Interviewer: What surface of the target does this minibinder cover?

Designer: A mostly helical face of NAD(P) transhydrogenase subunit beta, where hydrophobic side chains lie among acidic and polar ones. The binder meets it mainly with helix 4, with helix 1 alongside. All the structures and binding outcomes here are computer predictions, not measurements.

Interviewer: The target sequence is: MLIKIDETLAKQVCDELHIDETDEELATVTALLNGSQAIIDDSIELAIYPDIVDNPLYTRAIITLCQSLYYDRNLATGQPKAVILMVDHLNSICLAKEADTDGSK

The starting binder, our first running best, is: NRILQMLRRRAKGNPRHQALVDKLEAALNEPDDEKKIDKLEDLVDEFQAAVDREKSFRGQLFAGFLRVASEFLIRQIRKKLQ

Predicted starting complex, target first:
Amino acid sequence: MLIKIDETLAKQVCDELHIDETDEELATVTALLNGSQAIIDDSIELAIYPDIVDNPLYTRAIITLCQSLYYDRNLATGQPKAVILMVDHLNSICLAKEADTDGSK
Amino acid sequence: NRILQMLRRRAKGNPRHQALVDKLEAALNEPDDEKKIDKLEDLVDEFQAAVDREKSFRGQLFAGFLRVASEFLIRQIRKKLQ
Repeated sequence: MLIKIDETLAKQVCDELHIDETDEELATVTALLNGSQAIIDDSIELAIYPDIVDNPLYTRAIITLCQSLYYDRNLATGQPKAVILMVDHLNSICLAKEADTDGSK
Repeated sequence: NRILQMLRRRAKGNPRHQALVDKLEAALNEPDDEKKIDKLEDLVDEFQAAVDREKSFRGQLFAGFLRVASEFLIRQIRKKLQ
């Protein structure tokens, strides 16, 4: 179940970055949020544990990657290590849930 | 092994990533559980170093998943021994 990128989330990103919520900035941030979601969704085991999207770190990872890309489209000044750690944590949970539902007991 | 299948799928087309999965598979072939844990603990450190060496963000995410998978497997083996 995918989290819907909406105007509320785009406004939150603008507020956190301290940028004006102009139509142009909201459109830019929305595009970056959609791209960031695609990267995060591709990086975690959603098929194993779809409810992982309810974990606050899922949305935070998307926001954090979006914020990194806003100032640095190529991530040229550094890779966002915090996003890697969040993804690692989310995948740890997904793998643990696979073990529980596999019926290995 | 489902974890190895997931990792091989993600490593497709990348010989360097395939070599990392080969190392994990070799450790999992160790029949003694305590020795297997020791090998996996060494791999956790090696995969963390691989995260730092990867030049692409997607590569860093893959190496990170290898580390997570290794830690998970250690926990599963320890749980089995209890």

Does L61->F improve binding, or is it a liability?

Designer: It's a predicted liability, so L61 stays. On binder helix 4, the leucine rests against the target's S43, I84 and V87. Phenylalanine also reaches target I39 and V83, and binder D52 gains a salt bridge to target K81, but binder F57 loses its hold on target V83 and I84. The larger ring may be crowding its neighbour.

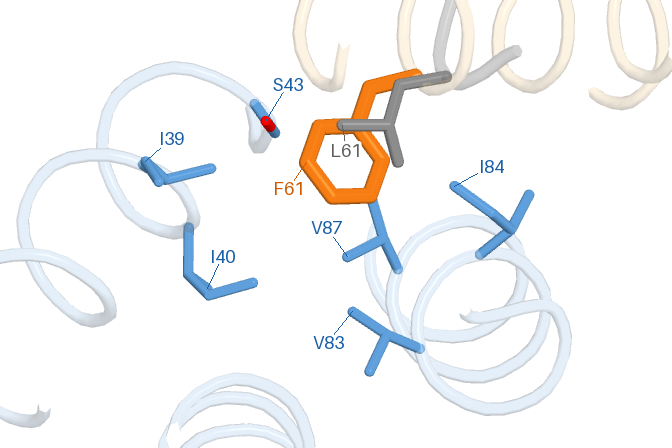
Binder L61->F, with the old side chain gray, the new one orange, and target residues including I39, V83, I84 and V87 blue. Each close-up shows one of several predicted models, with close polar atoms joined by dashes; the discussion ignores those that don't recur across predictions.

Interviewer: Does Q76->L weaken or strengthen the binder's grip?

Designer: Neither, the modelled grip is essentially unchanged. Late in binder helix 4, Q76 only grazes target A99, and leucine finds no lasting contact. The running best keeps its glutamine.

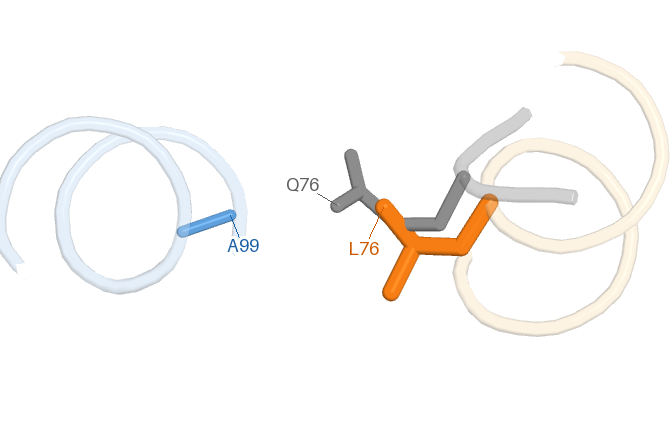
Binder Q76->L beside target A99.

Interviewer: Should R75->L be considered a gain-of-binding mutation?

Designer: No, it's predicted to be neutral, and R75 stays. This helix 4 arginine just brushes target S92, while leucine makes no stable contact, so there seems little to lose here.

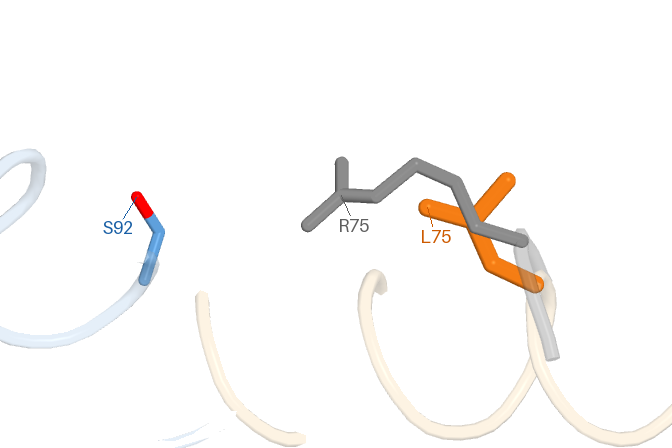
Binder R75->L with target S92.

Interviewer: How does the F72->E mutant stack up against the running best?

Designer: Ahead of it in predicted binding, so it becomes the running best. Binder F72, on helix 4, lies across target L95, A96 and A99. Glutamate keeps only L95 in this comparison, and binder M6 picks up that same target leucine. These contacts don't readily explain the gain.

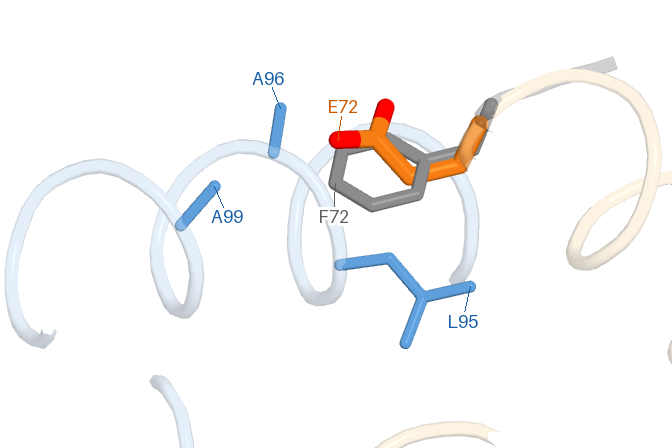
Binder F72->E with target L95, A96 and A99.

Interviewer: Is binding better after E72->Q, or not?

Designer: Not better; the prediction is about the same, and E72 is retained. Both side chains lean on target L95. Glutamine has nearly the shape of glutamate without the charge, which suggests that the negative charge isn't what helps.

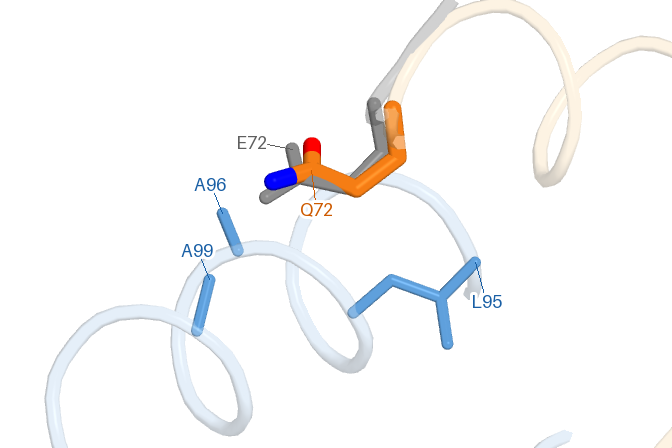
Binder E72->Q near target L95, A96 and A99.

Interviewer: Does F57->I help binding, or is it a liability?

Designer: It improves predicted binding and is carried forward with E72. Near the start of binder helix 4, phenylalanine touches target L65, L75, P80, V83 and I84, and its backbone hydrogen-bonds to target Q79. Isoleucine keeps L75 and P80 and adds target I39.

The surroundings shift too. Binder V51 meets target I84 and takes over from binder K55 in bonding to target Q79 through the backbone. Binder R10 settles against target S43, while binder M6 leaves target L95. A smaller hydrophobic side chain may let this end of the binder seat better.

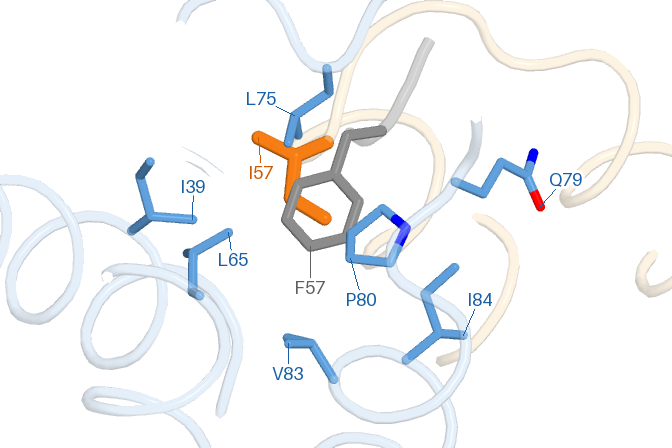
Binder F57->I among target residues including I39, L75, P80 and I84.

Interviewer: Does D52->K loosen or tighten the grip?

Designer: Neither, by the computed result, so D52 remains. Either residue, on binder helix 3, hydrogen-bonds to target Q79 through its backbone. That bond needs no particular side chain, which probably explains why reversing the charge matters so little.

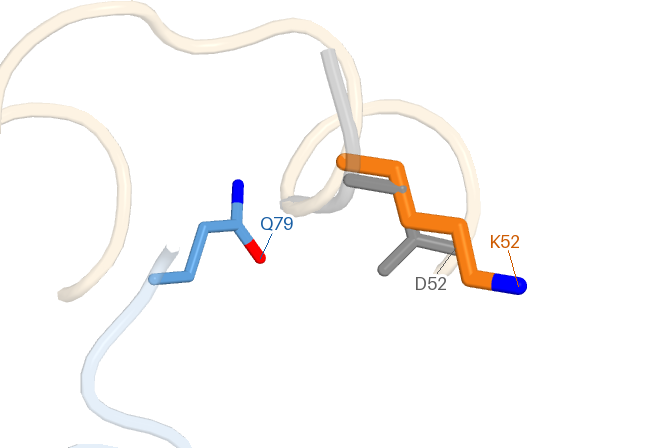
Binder D52->K beside target Q79.

Interviewer: Does F65->K count as a gain-of-binding mutation?

Designer: Yes, it's predicted to gain binding, and K65 joins I57 and E72 in the running best. On binder helix 4, phenylalanine sits against target E45, N91 and L95. Lysine gives up L95 but keeps the others, adding a salt bridge to E45 and a hydrogen bond to the backbone of target S43. Binder R10 moves from S43 to the backbone of target D42, and binder M6 loses target I48.

Lysine plausibly suits this acidic spot because its carbon chain can still pack while its charged tip makes bonds that a phenyl ring cannot.

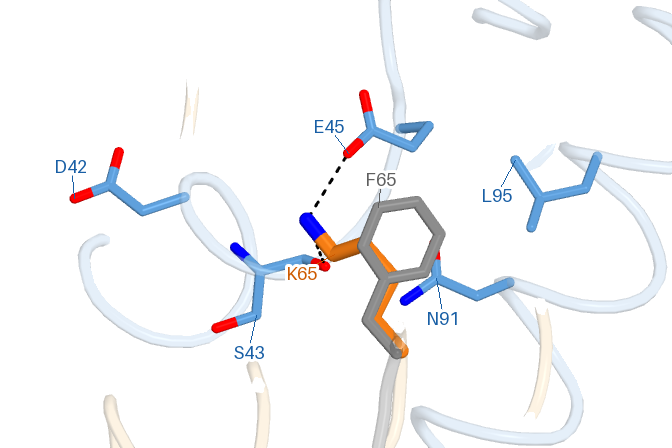
Binder F65->K with target D42, S43, E45, N91 and L95.

Interviewer: Where does the I57->W mutant stand against the running best?

Designer: Far behind it in predicted binding, so I57 stays. Tryptophan still touches target I39 and L75 but trades P80 for Q79. Binder V51 loses its backbone bond to target Q79, binder R58 comes off target I39, and binder R2 loses its salt bridge to target D102. New contacts from binder R10 to target D42 and binder Q60 to target I84 apparently don't compensate. The bulky ring may force the binder to sit differently.

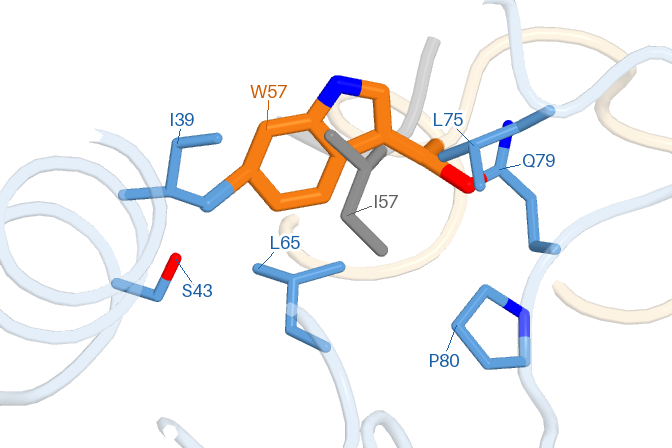
Binder I57->W among target residues including I39, L75, Q79 and P80.

Interviewer: Is binding any better after E72->R?

Designer: No, it's modelled as unchanged, and E72 stays. In the running best, glutamate touches target L95 and A96. Arginine keeps only A96, and binder V68 loses target N91. With acidic, neutral and basic residues faring alike, this position seems indifferent to charge.

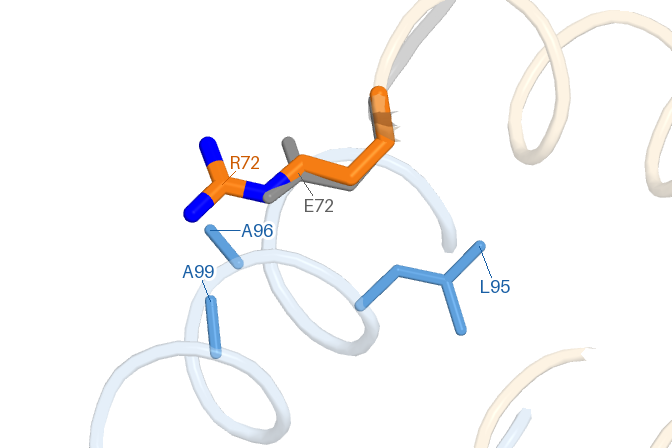
Binder E72->R alongside target L95, A96 and A99.

Interviewer: Is V68->L an improvement or a liability?

Designer: A large liability for predicted binding, so valine is kept. In the middle of binder helix 4, V68 nestles against target D88, N91 and S92. Leucine loses S92, and the disturbance spreads: binder V51, K65 and E72 part from target I84, N91 and L95, respectively. The helices probably approach so closely here that even one extra carbon props them apart.

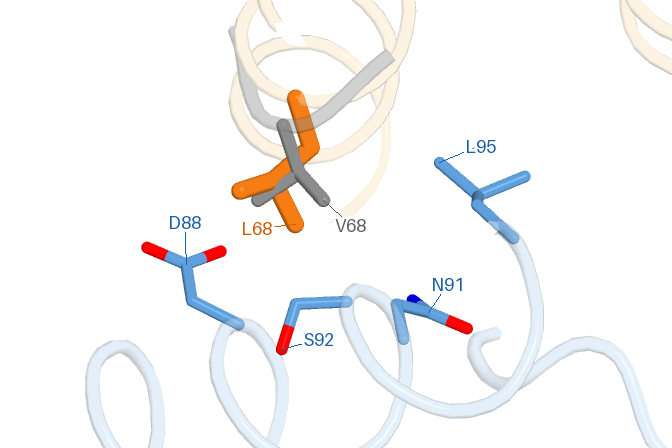
Binder V68->L with target D88, N91, S92 and L95.

Interviewer: Does M6->I weaken or strengthen the hold on the target?

Designer: Neither, the expected hold is much the same. On binder helix 1, methionine touches target E45, and isoleucine reaches target I48 as well. The extra contact brings no clear benefit, so M6 remains.

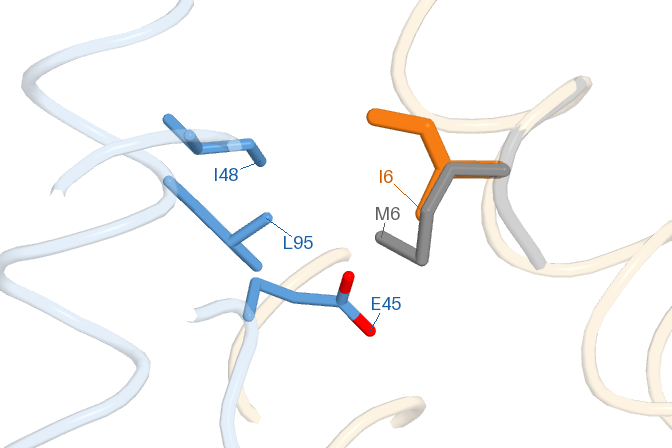
Binder M6->I near target E45, I48 and L95.

Interviewer: Should I57->Y be classed as a gain-of-binding mutation?

Designer: No, it's predicted to lose a great deal of binding, and I57 is retained. Tyrosine keeps target L75 and P80, swaps I39 for L65, V83 and I84, and hydrogen-bonds to the backbone of P80. As with tryptophan, binder R10 and Q60 gain contacts while binder V51 and R58 lose target Q79 and I39. Binder K65 also leaves target N91.

Every aromatic tried here trails isoleucine, which suggests that fit matters more than how much the side chain touches.

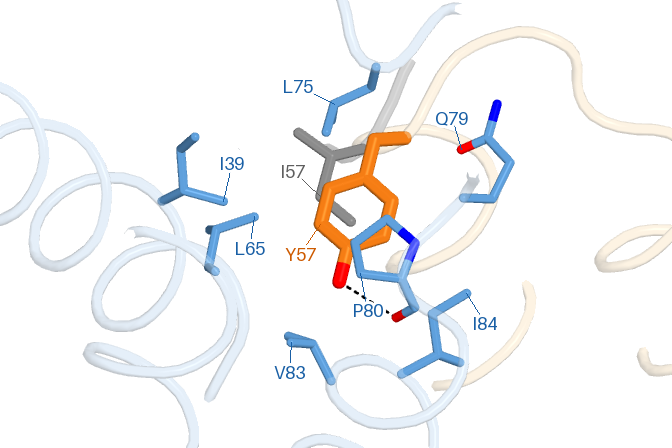
Binder I57->Y among target residues including I39, L65, L75, P80 and V83.

Interviewer: How does the V68->K mutant compare with the running best?

Designer: Far behind in computed binding, so V68 stays. Valine fits against target D88, N91 and S92, but the lysine mutant can't be placed reliably on the target, leaving no new contacts to interpret. Given the leucine result, lack of room is a reasonable guess, even with acidic target D88 nearby.

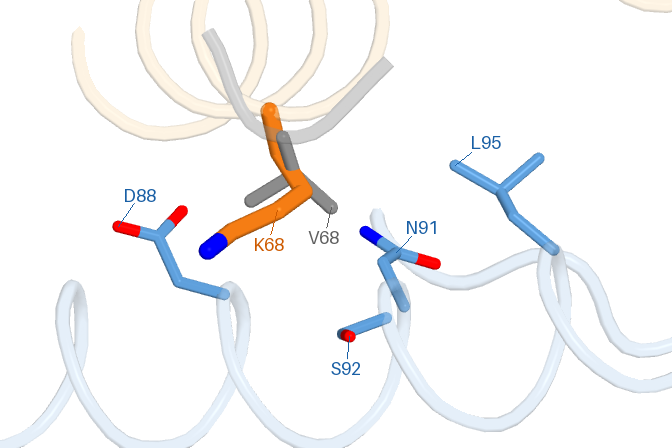
Binder V68->K shown with target D88, N91, S92 and L95.

Interviewer: Is binding better after R2->K, or not?

Designer: Not better; it's about level in the prediction, and R2 is kept. At the start of binder helix 1, arginine lies against target E98 and D102 and forms salt bridges with them. Lysine merely touches E98. Those bridges seem to contribute little, as is common for charge pairs exposed to water.

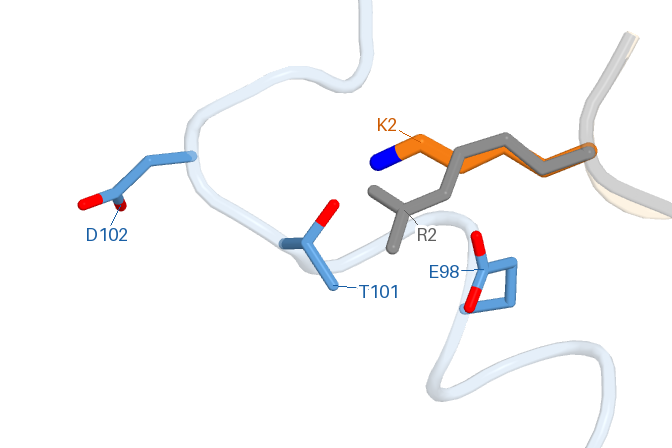
Binder R2->K with target E98, T101 and D102.

Interviewer: Does Q60->T improve binding, or hurt it?

Designer: Neither; it's predicted to be neutral, so Q60 stays. On binder helix 4, glutamine rests on target Q79, and threonine adds target I84. Binder K55 and I57 gain backbone bonds to Q79, while binder V51 lets go of both target residues. The gains and losses may simply cancel.

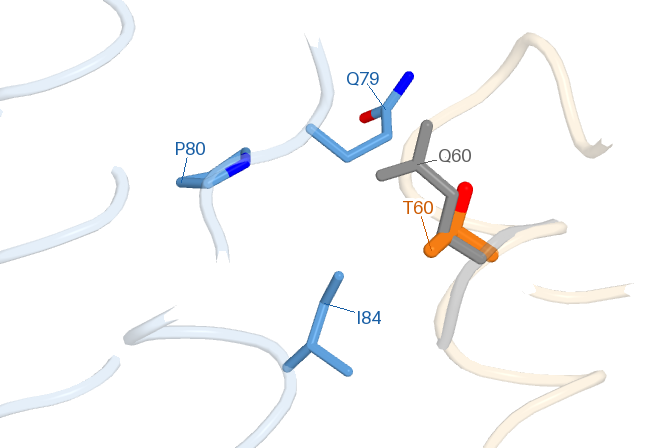
Binder Q60->T beside target Q79, P80 and I84.

Interviewer: Which design is best overall?

Designer: The one combining F57->I, F65->K and F72->E. It's predicted to bind far better than the start, and its interface is modelled with confidence.

Its sequence is: NRILQMLRRRAKGNPRHQALVDKLEAALNEPDDEKKIDKLEDLVDEFQAAVDREKSIRGQLFAGKLRVASEELIRQIRKKLQ

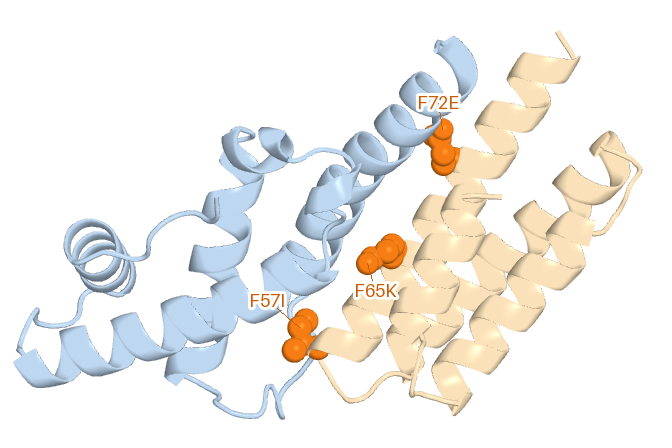
The whole final complex, with the target pale blue, the binder pale orange, and the changed binder side chains I57, K65 and E72 as orange spheres.

Interviewer: What does this target want from a binder?

Designer: The predictions favor an interface carried by binder helix 4, with modestly sized aliphatic side chains at its core. That means isoleucine at 57 against target I39, L75 and P80, leucine at 61 against target S43, I84 and V87, and valine at 68 against target D88, N91 and S92.

They also favor lysine at binder position 65, pairing with target E45, and a polar residue at binder position 72, whatever its charge. Binder R10, R58 and R67 form salt bridges with target E45, D42 and D88, respectively, though no mutant tests their worth. Binder positions 2, 6, 52, 60, 75 and 76 tolerate the substitutions tried without gaining from them.

The main thing to avoid is bulk along the contact face of helix 4. Phenylalanine trails the preferred residue at binder positions 57, 61, 65 and 72, and the largest predicted losses come from tryptophan or tyrosine at 57 and leucine or lysine at 68.